Interviewer: The target is a multi-ubiquitin domain-containing protein from Methylosinus: MESRIKLIDVDRPDEPLEVEVERVMESTLRVLVPNTVIRFELRRPSEDAPFEGAVGGRYFIFEPQPRASEPSASKIKTRRK

The starting antibody Fv, numbered sequentially along each chain, is: VH: QVQLQESGPGLVKPSETLSLTCTVSGFSSGNSYRHWVRQAPGKGLEWLGVILVPDVHEYNTPFTSRLTISVDTSKNQFSLKLSSVTAADTAVYYCARKDSSGRKHWGQGTLVTVSS VL: EIVLTQSPDFQSVTPKEKVTITCRASQSVGNELHWYQQKPDQSPKLLIKHASTLVSGIPSRFSGSGSGTDFTLTINSLEAEDAATYYCQQTDDQPLTFGQGTKLEIK

All structures and outcomes here are computed, not measured.

If heavy N31Y/E58N were made, would you expect a stronger or weaker binder?

Designer: Weaker, by prediction. Heavy Tyr31 spreads over more of the target but loses asparagine's hydrogen bond to the backbone of target Glu47. The shorter heavy Asn58 gives up a salt bridge to target Arg23 and a hydrogen bond to the backbone of target Val24. Either mutation could be responsible. The starting design remains the template, the best so far, on which the next mutant is built.

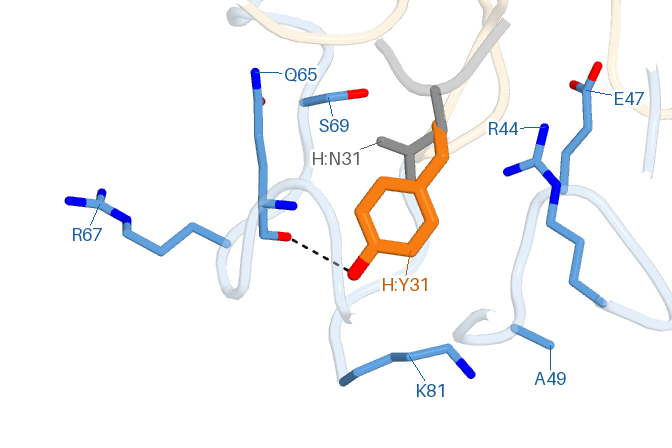
Heavy N31Y near target Arg44, Glu47 and Gln65, with the old side chain gray, the new one orange and target residues blue. The close-ups each come from a single predicted structure, whose polar contacts are dashed; the text goes by what most predictions agree on, which may be fewer bonds.

Interviewer: Is the heavy S28R/E58Q mutant a stronger binder?

Designer: No, it is predicted to bind about as well, so the template stays. Heavy position 28 makes no lasting contact either way. Heavy Gln58 loses the salt bridge but hydrogen bonds to the backbone of target Glu22 and Val24. Reaching that backbone may matter more than carrying a charge.

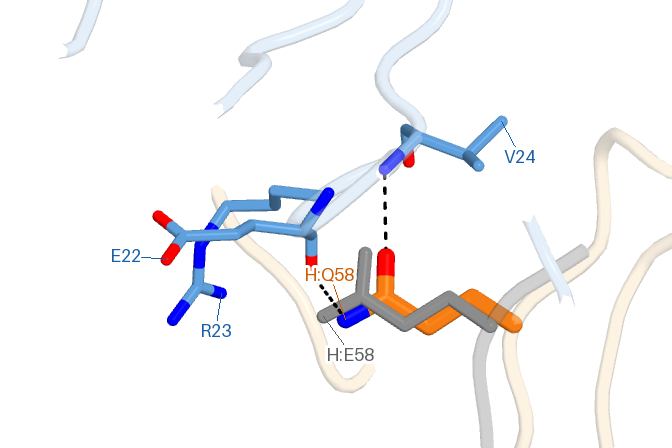
Heavy E58Q beside target Glu22, Arg23 and Val24.

Interviewer: Does heavy D99Y with light Q94F compromise binding relative to the template?

Designer: Yes, predicted binding falls sharply. Heavy Asp99 only grazes target Glu47, while light Gln94 hydrogen bonds to the backbone of target Val24, which a phenylalanine side chain cannot do. That is only a possible cause, since the mutant has no reliable modelled placement.

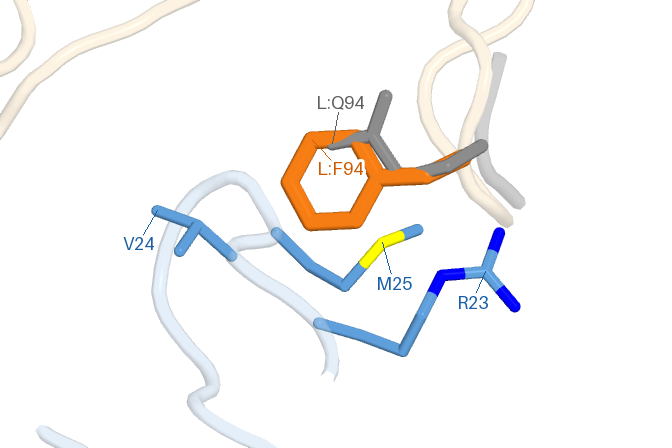
Light Q94F laid onto the template's pose, beside target Arg23, Val24 and Met25.

Interviewer: Would you call heavy L52N/V56W stronger or weaker?

Designer: Far weaker in the prediction, with no clear binding arrangement. In the template, heavy Leu52 rests on target Phe51 and Pro64, and heavy Val56 sits among target Val21, Val24, Leu29 and Phe62. Asparagine may be too polar for this hydrophobic patch, tryptophan too bulky, or both.

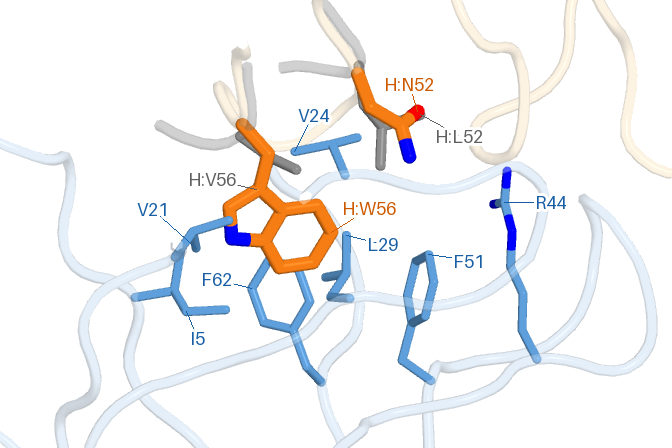
Heavy L52N/V56W laid onto the template's pose, near target Val24, Leu29, Phe51 and Phe62.

Interviewer: Does heavy F27P/D55W make a stronger binder?

Designer: No, it is computed to be much weaker, and its position on the target is uncertain. Heavy Phe27 has no stable target contact and heavy Asp55 only brushes the target around Ser3 to Ile5, so the contacts don't explain this. Proline or the large indole might distort a binding loop.

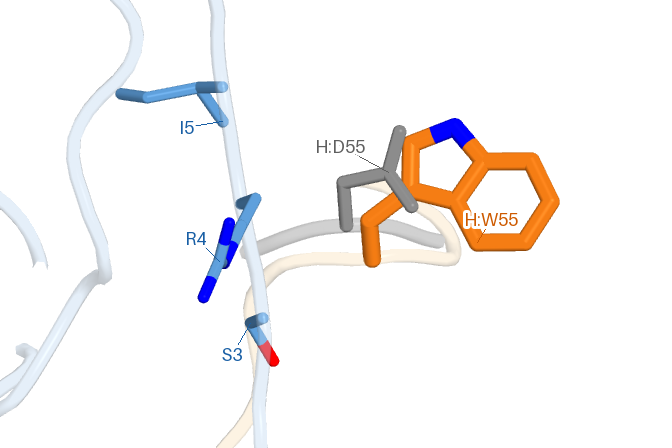
Heavy D55W near target Ser3, Arg4 and Ile5.

Interviewer: Does light T91S/Q94Y compromise binding?

Designer: No, it's a predicted improvement, and it becomes the template. Light Tyr94 keeps the backbone hydrogen bond to target Arg23, lies along target Val24, Met25 and Glu26, and trades glutamine's hydrogen bond to the Val24 backbone for one to Glu26. A ring with a hydroxyl plausibly suits this partly hydrophobic, partly acidic stretch. Light position 91 makes only glancing contact before and after, but contacts also change elsewhere, so neither mutation takes sole credit.

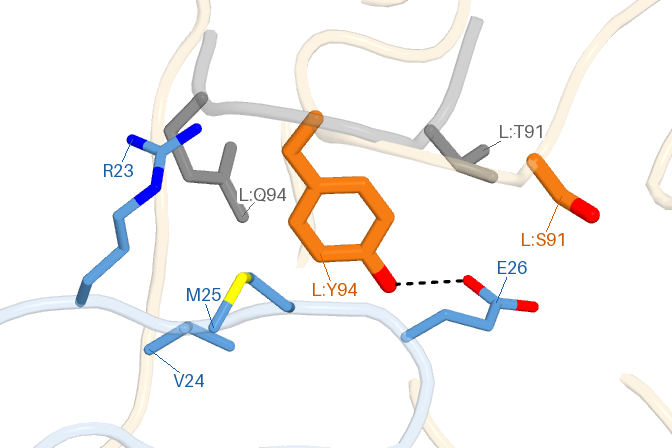
Light T91S/Q94Y beside target Arg23, Val24, Met25 and Glu26.

Interviewer: If heavy H57Y and light L96R were made, would binding be stronger or weaker?

Designer: Much weaker, as modelled. Both positions start at the fringe. Heavy Tyr57 now reaches target Met1, and light Arg96 forms a salt bridge with target Glu26, but light Tyr94 loses its hold on that glutamate. The new partner may be displacing a useful one.

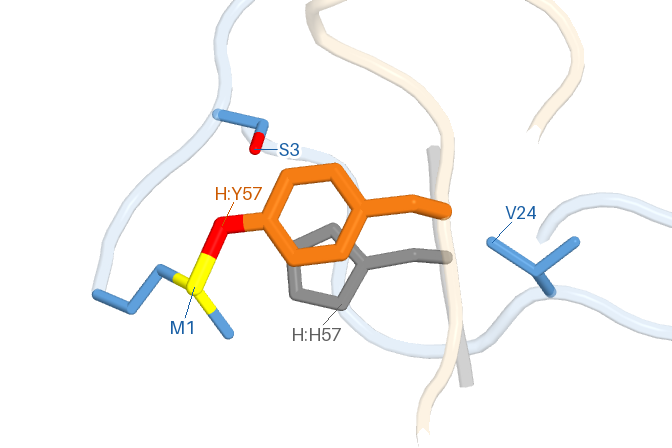
Heavy H57Y near target Met1, Ser3 and Val24.

Interviewer: Is heavy N31R/Y33I a stronger binder?

Designer: No, it is predicted to be far weaker, with no trustworthy pose. In the template, heavy Tyr33 lies against target Val24, Glu26 and Phe51 and hydrogen bonds to the backbone of target Met25. Isoleucine lacks both ring and hydroxyl. Heavy Arg31 might also be repelled by target Arg44, which the backbone of heavy Asn31 contacts.

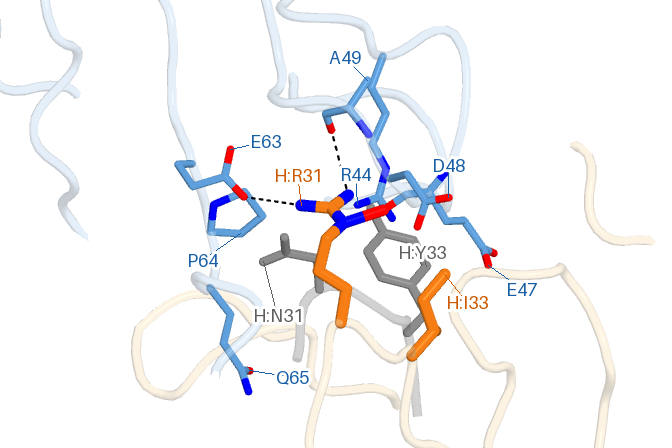
Heavy N31R/Y33I with target Arg44, Glu47, Asp48 and Gln65.

Interviewer: Does heavy V53N with light L96R compromise binding?

Designer: Yes, the computed loss is large. Heavy Asn53 replaces valine's packing against target Pro64 with a hydrogen bond to its backbone, and light Arg96 again pairs with target Glu26. Both mutants carrying this arginine fare badly, which casts suspicion on it, though neither isolates it.

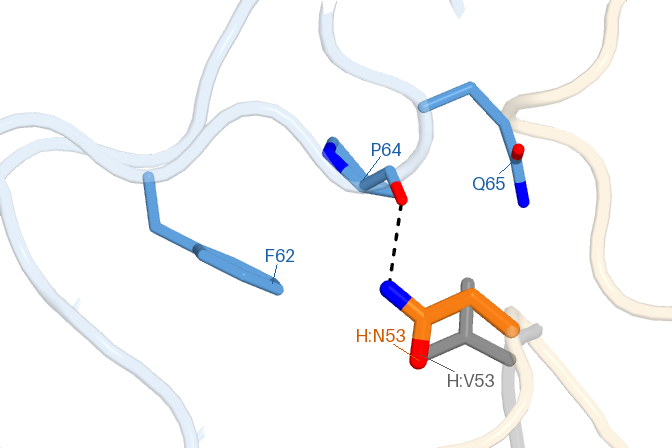
Heavy V53N beside target Phe62, Pro64 and Gln65.

Interviewer: Would heavy S28N with light Y94W be stronger or weaker?

Designer: Far weaker, the prediction says. Heavy position 28 still has no steady partner. Light Trp94 covers the same target residues as tyrosine but loses the hydrogen bonds to target Arg23 and Glu26, suggesting that aromatic packing alone is not enough here.

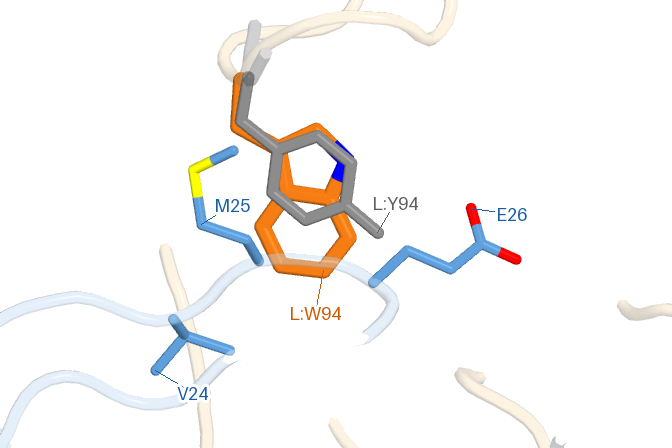
Light Y94W against target Val24, Met25 and Glu26.

Interviewer: Is the light S91T/Y94N mutant a stronger binder?

Designer: No, it is expected to bind about as well, and the template is kept. Light Thr91, like serine, just skims target Glu26. Light Asn94 lacks the ring's packing, but keeps the backbone hydrogen bond to target Arg23 and bonds to the backbone of target Val24. A small hydrogen-bonding side chain can apparently serve too.

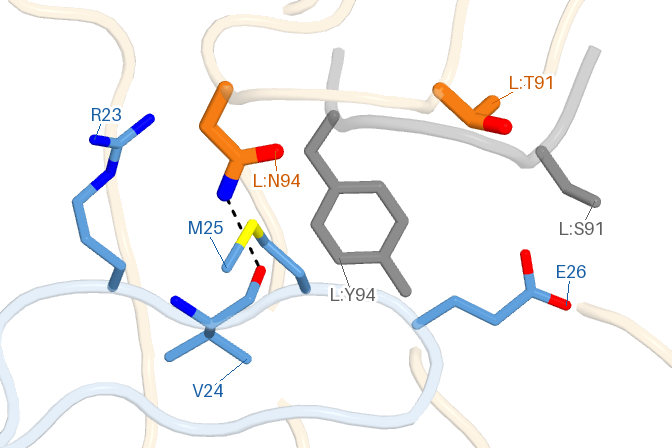
Light S91T/Y94N near target Arg23, Val24, Met25 and Glu26.

Interviewer: Does heavy F27L/N31L compromise binding relative to the template?

Designer: Yes, severely, by prediction. Heavy position 27 stays out of steady contact. Heavy Leu31 keeps the backbone bond to target Arg44 and meets target Asp48, Ala49 and Pro64, but loses asparagine's hydrogen bond to the backbone of target Gln65. Leucine may suit these charged surroundings poorly, or heavy Phe27 may support the loop.

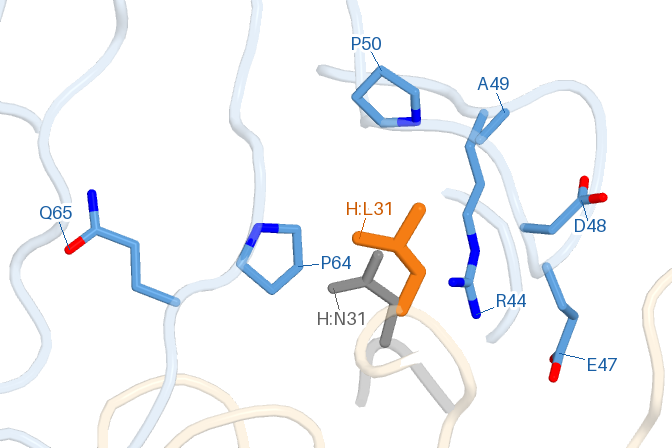
Heavy N31L among target Arg44, Asp48, Ala49, Pro64 and Gln65.

Interviewer: With heavy V56I and light Y94A, would you expect stronger or weaker binding?

Designer: Much weaker in the model, and the pose moves. Heavy Ile56 gains target Ile5 and Val21 while leaving target Leu29. Light Ala94 hardly reaches the target, giving up both packing and hydrogen bonds. That looks the likelier cause, though the isoleucine may contribute.

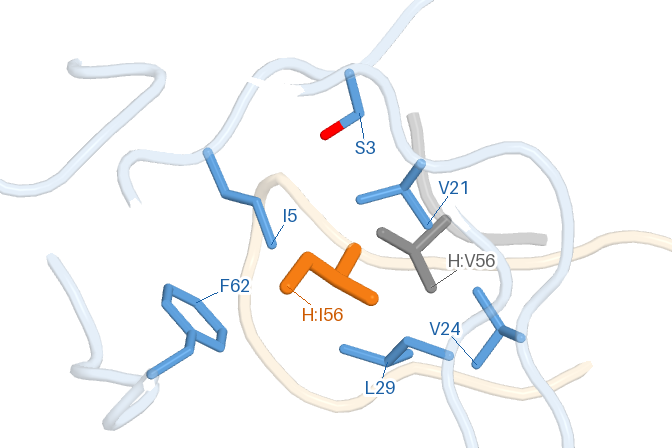
Heavy V56I among target Ile5, Val21, Val24, Leu29 and Phe62.

Interviewer: Is heavy G30R/N31D a stronger binder?

Designer: Yes, it is predicted to be stronger, and it becomes the template. Where glycine made scant contact, heavy Arg30 lies along target Asp48, Ala49 and Pro50, hydrogen bonds with Asp48 and forms a salt bridge with target Glu63, despite target Arg67 nearby. Heavy Asp31 exchanges a backbone hydrogen bond to target Arg44 for a salt bridge and pairs backbones with target Glu47. The pose shifts, and heavy Tyr33 gains contacts. Matching charges probably help, but the credit belongs to the pair.

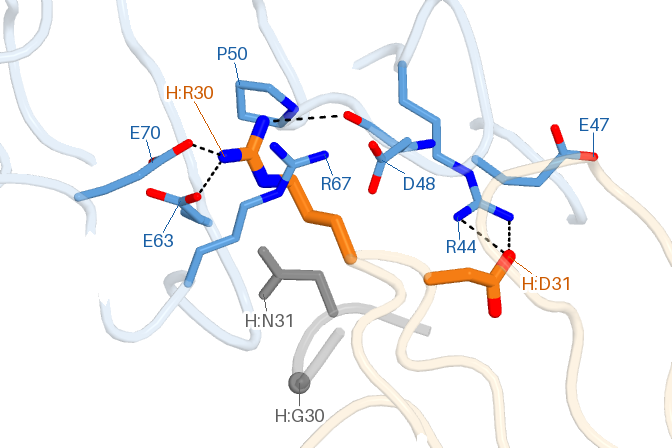
Heavy G30R/N31D, with the old binder laid onto the new pose, near target Arg44, Glu47, Asp48, Glu63 and Arg67.

Interviewer: Does heavy H57F/G102K compromise binding?

Designer: Yes, modelled binding is far weaker. Both positions are marginal before and after, so their own contacts explain little. The antibody shifts, however: heavy Arg30 leaves target Ala49 and Pro50, and heavy Asp31 loses its salt bridge. The harm may be indirect.

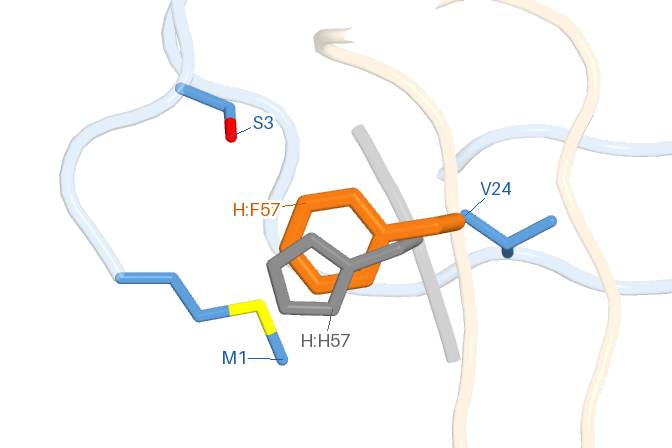
Heavy H57F near target Met1, Ser3 and Val24.

Interviewer: Would you call heavy Y33N/E58I stronger or weaker?

Designer: Far weaker, as computed, with no dependable placement. In the template, heavy Tyr33 touches target Val24 through Glu26, Arg44 and Phe51, a span asparagine is unlikely to cover. Isoleucine's side chain also cannot replace the hydrogen bond from heavy Glu58 to the backbone of target Val24.

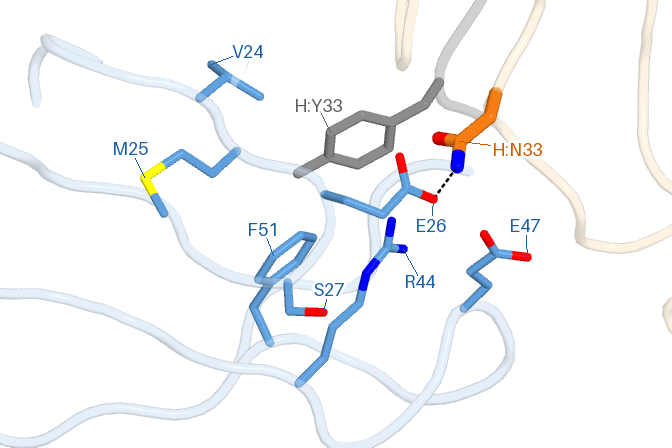
Heavy Y33N with target Val24, Met25, Glu26, Arg44 and Phe51.

Interviewer: Is heavy R30K/Y33L a stronger binder?

Designer: No, it is predicted to be much weaker. Heavy Lys30 keeps the charge but loses the salt bridge to target Glu63. Heavy Leu33 still meets target Met25 and Glu26, but not Val24, Arg44 or Phe51. The pose moves, and heavy Asp31 loses its salt bridge too. Shape and reach seem to matter at one or both mutated positions.

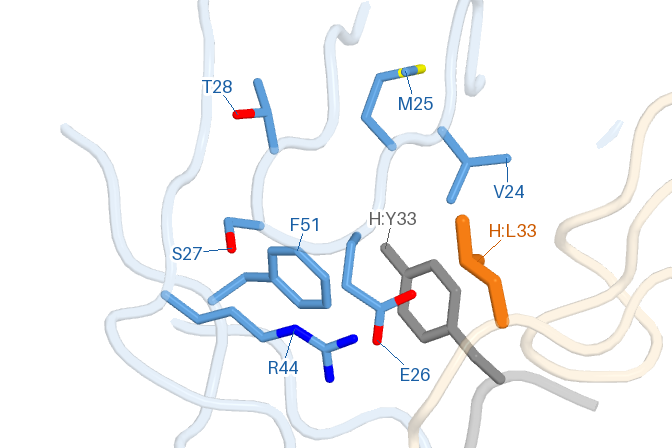
Heavy Y33L near target Val24, Met25, Glu26, Arg44 and Phe51.

Interviewer: Which design comes out best overall?

Designer: The one carrying light T91S/Q94Y and heavy G30R/N31D. It is predicted to bind far better than the start, with moderate confidence in its modelled interface. Its sequence is: VH: QVQLQESGPGLVKPSETLSLTCTVSGFSSRDSYRHWVRQAPGKGLEWLGVILVPDVHEYNTPFTSRLTISVDTSKNQFSLKLSSVTAADTAVYYCARKDSSGRKHWGQGTLVTVSS VL: EIVLTQSPDFQSVTPKEKVTITCRASQSVGNELHWYQQKPDQSPKLLIKHASTLVSGIPSRFSGSGSGTDFTLTINSLEAEDAATYYCQQSDDYPLTFGQGTKLEIK

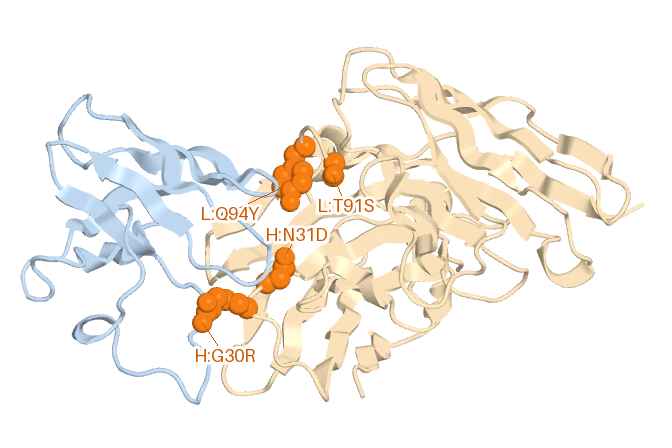
The whole final complex, with the target pale blue, the binder pale orange and side chains that differ from the start as orange spheres.

Interviewer: What does this target want from a binder?

Designer: The predictions favor packing combined with hydrogen bonds along target Val24 to Glu26. That means tyrosine at heavy 33, glutamate or glutamine at heavy 58, and tyrosine at light 94 with serine at light 91, although asparagine with threonine does comparably. Heavy Leu52, Val53 and Val56 supply modestly sized hydrophobic side chains for the patch around target Val21, Phe51, Phe62 and Pro64.

Around these, the predictions favor complementary charges: heavy Arg30 with target Glu63, heavy Asp31 with target Arg44, heavy Lys98 with target Glu26 and Glu47, and light Asp93 with target Arg23.

They disfavor mutants that replace heavy Tyr33 or Phe27, put phenylalanine, tryptophan or alanine at light 94, bring asparagine or large aromatics into heavy 52 to 57, or add arginine at light 96. Because the mutations come in pairs, each single-position preference remains an inference.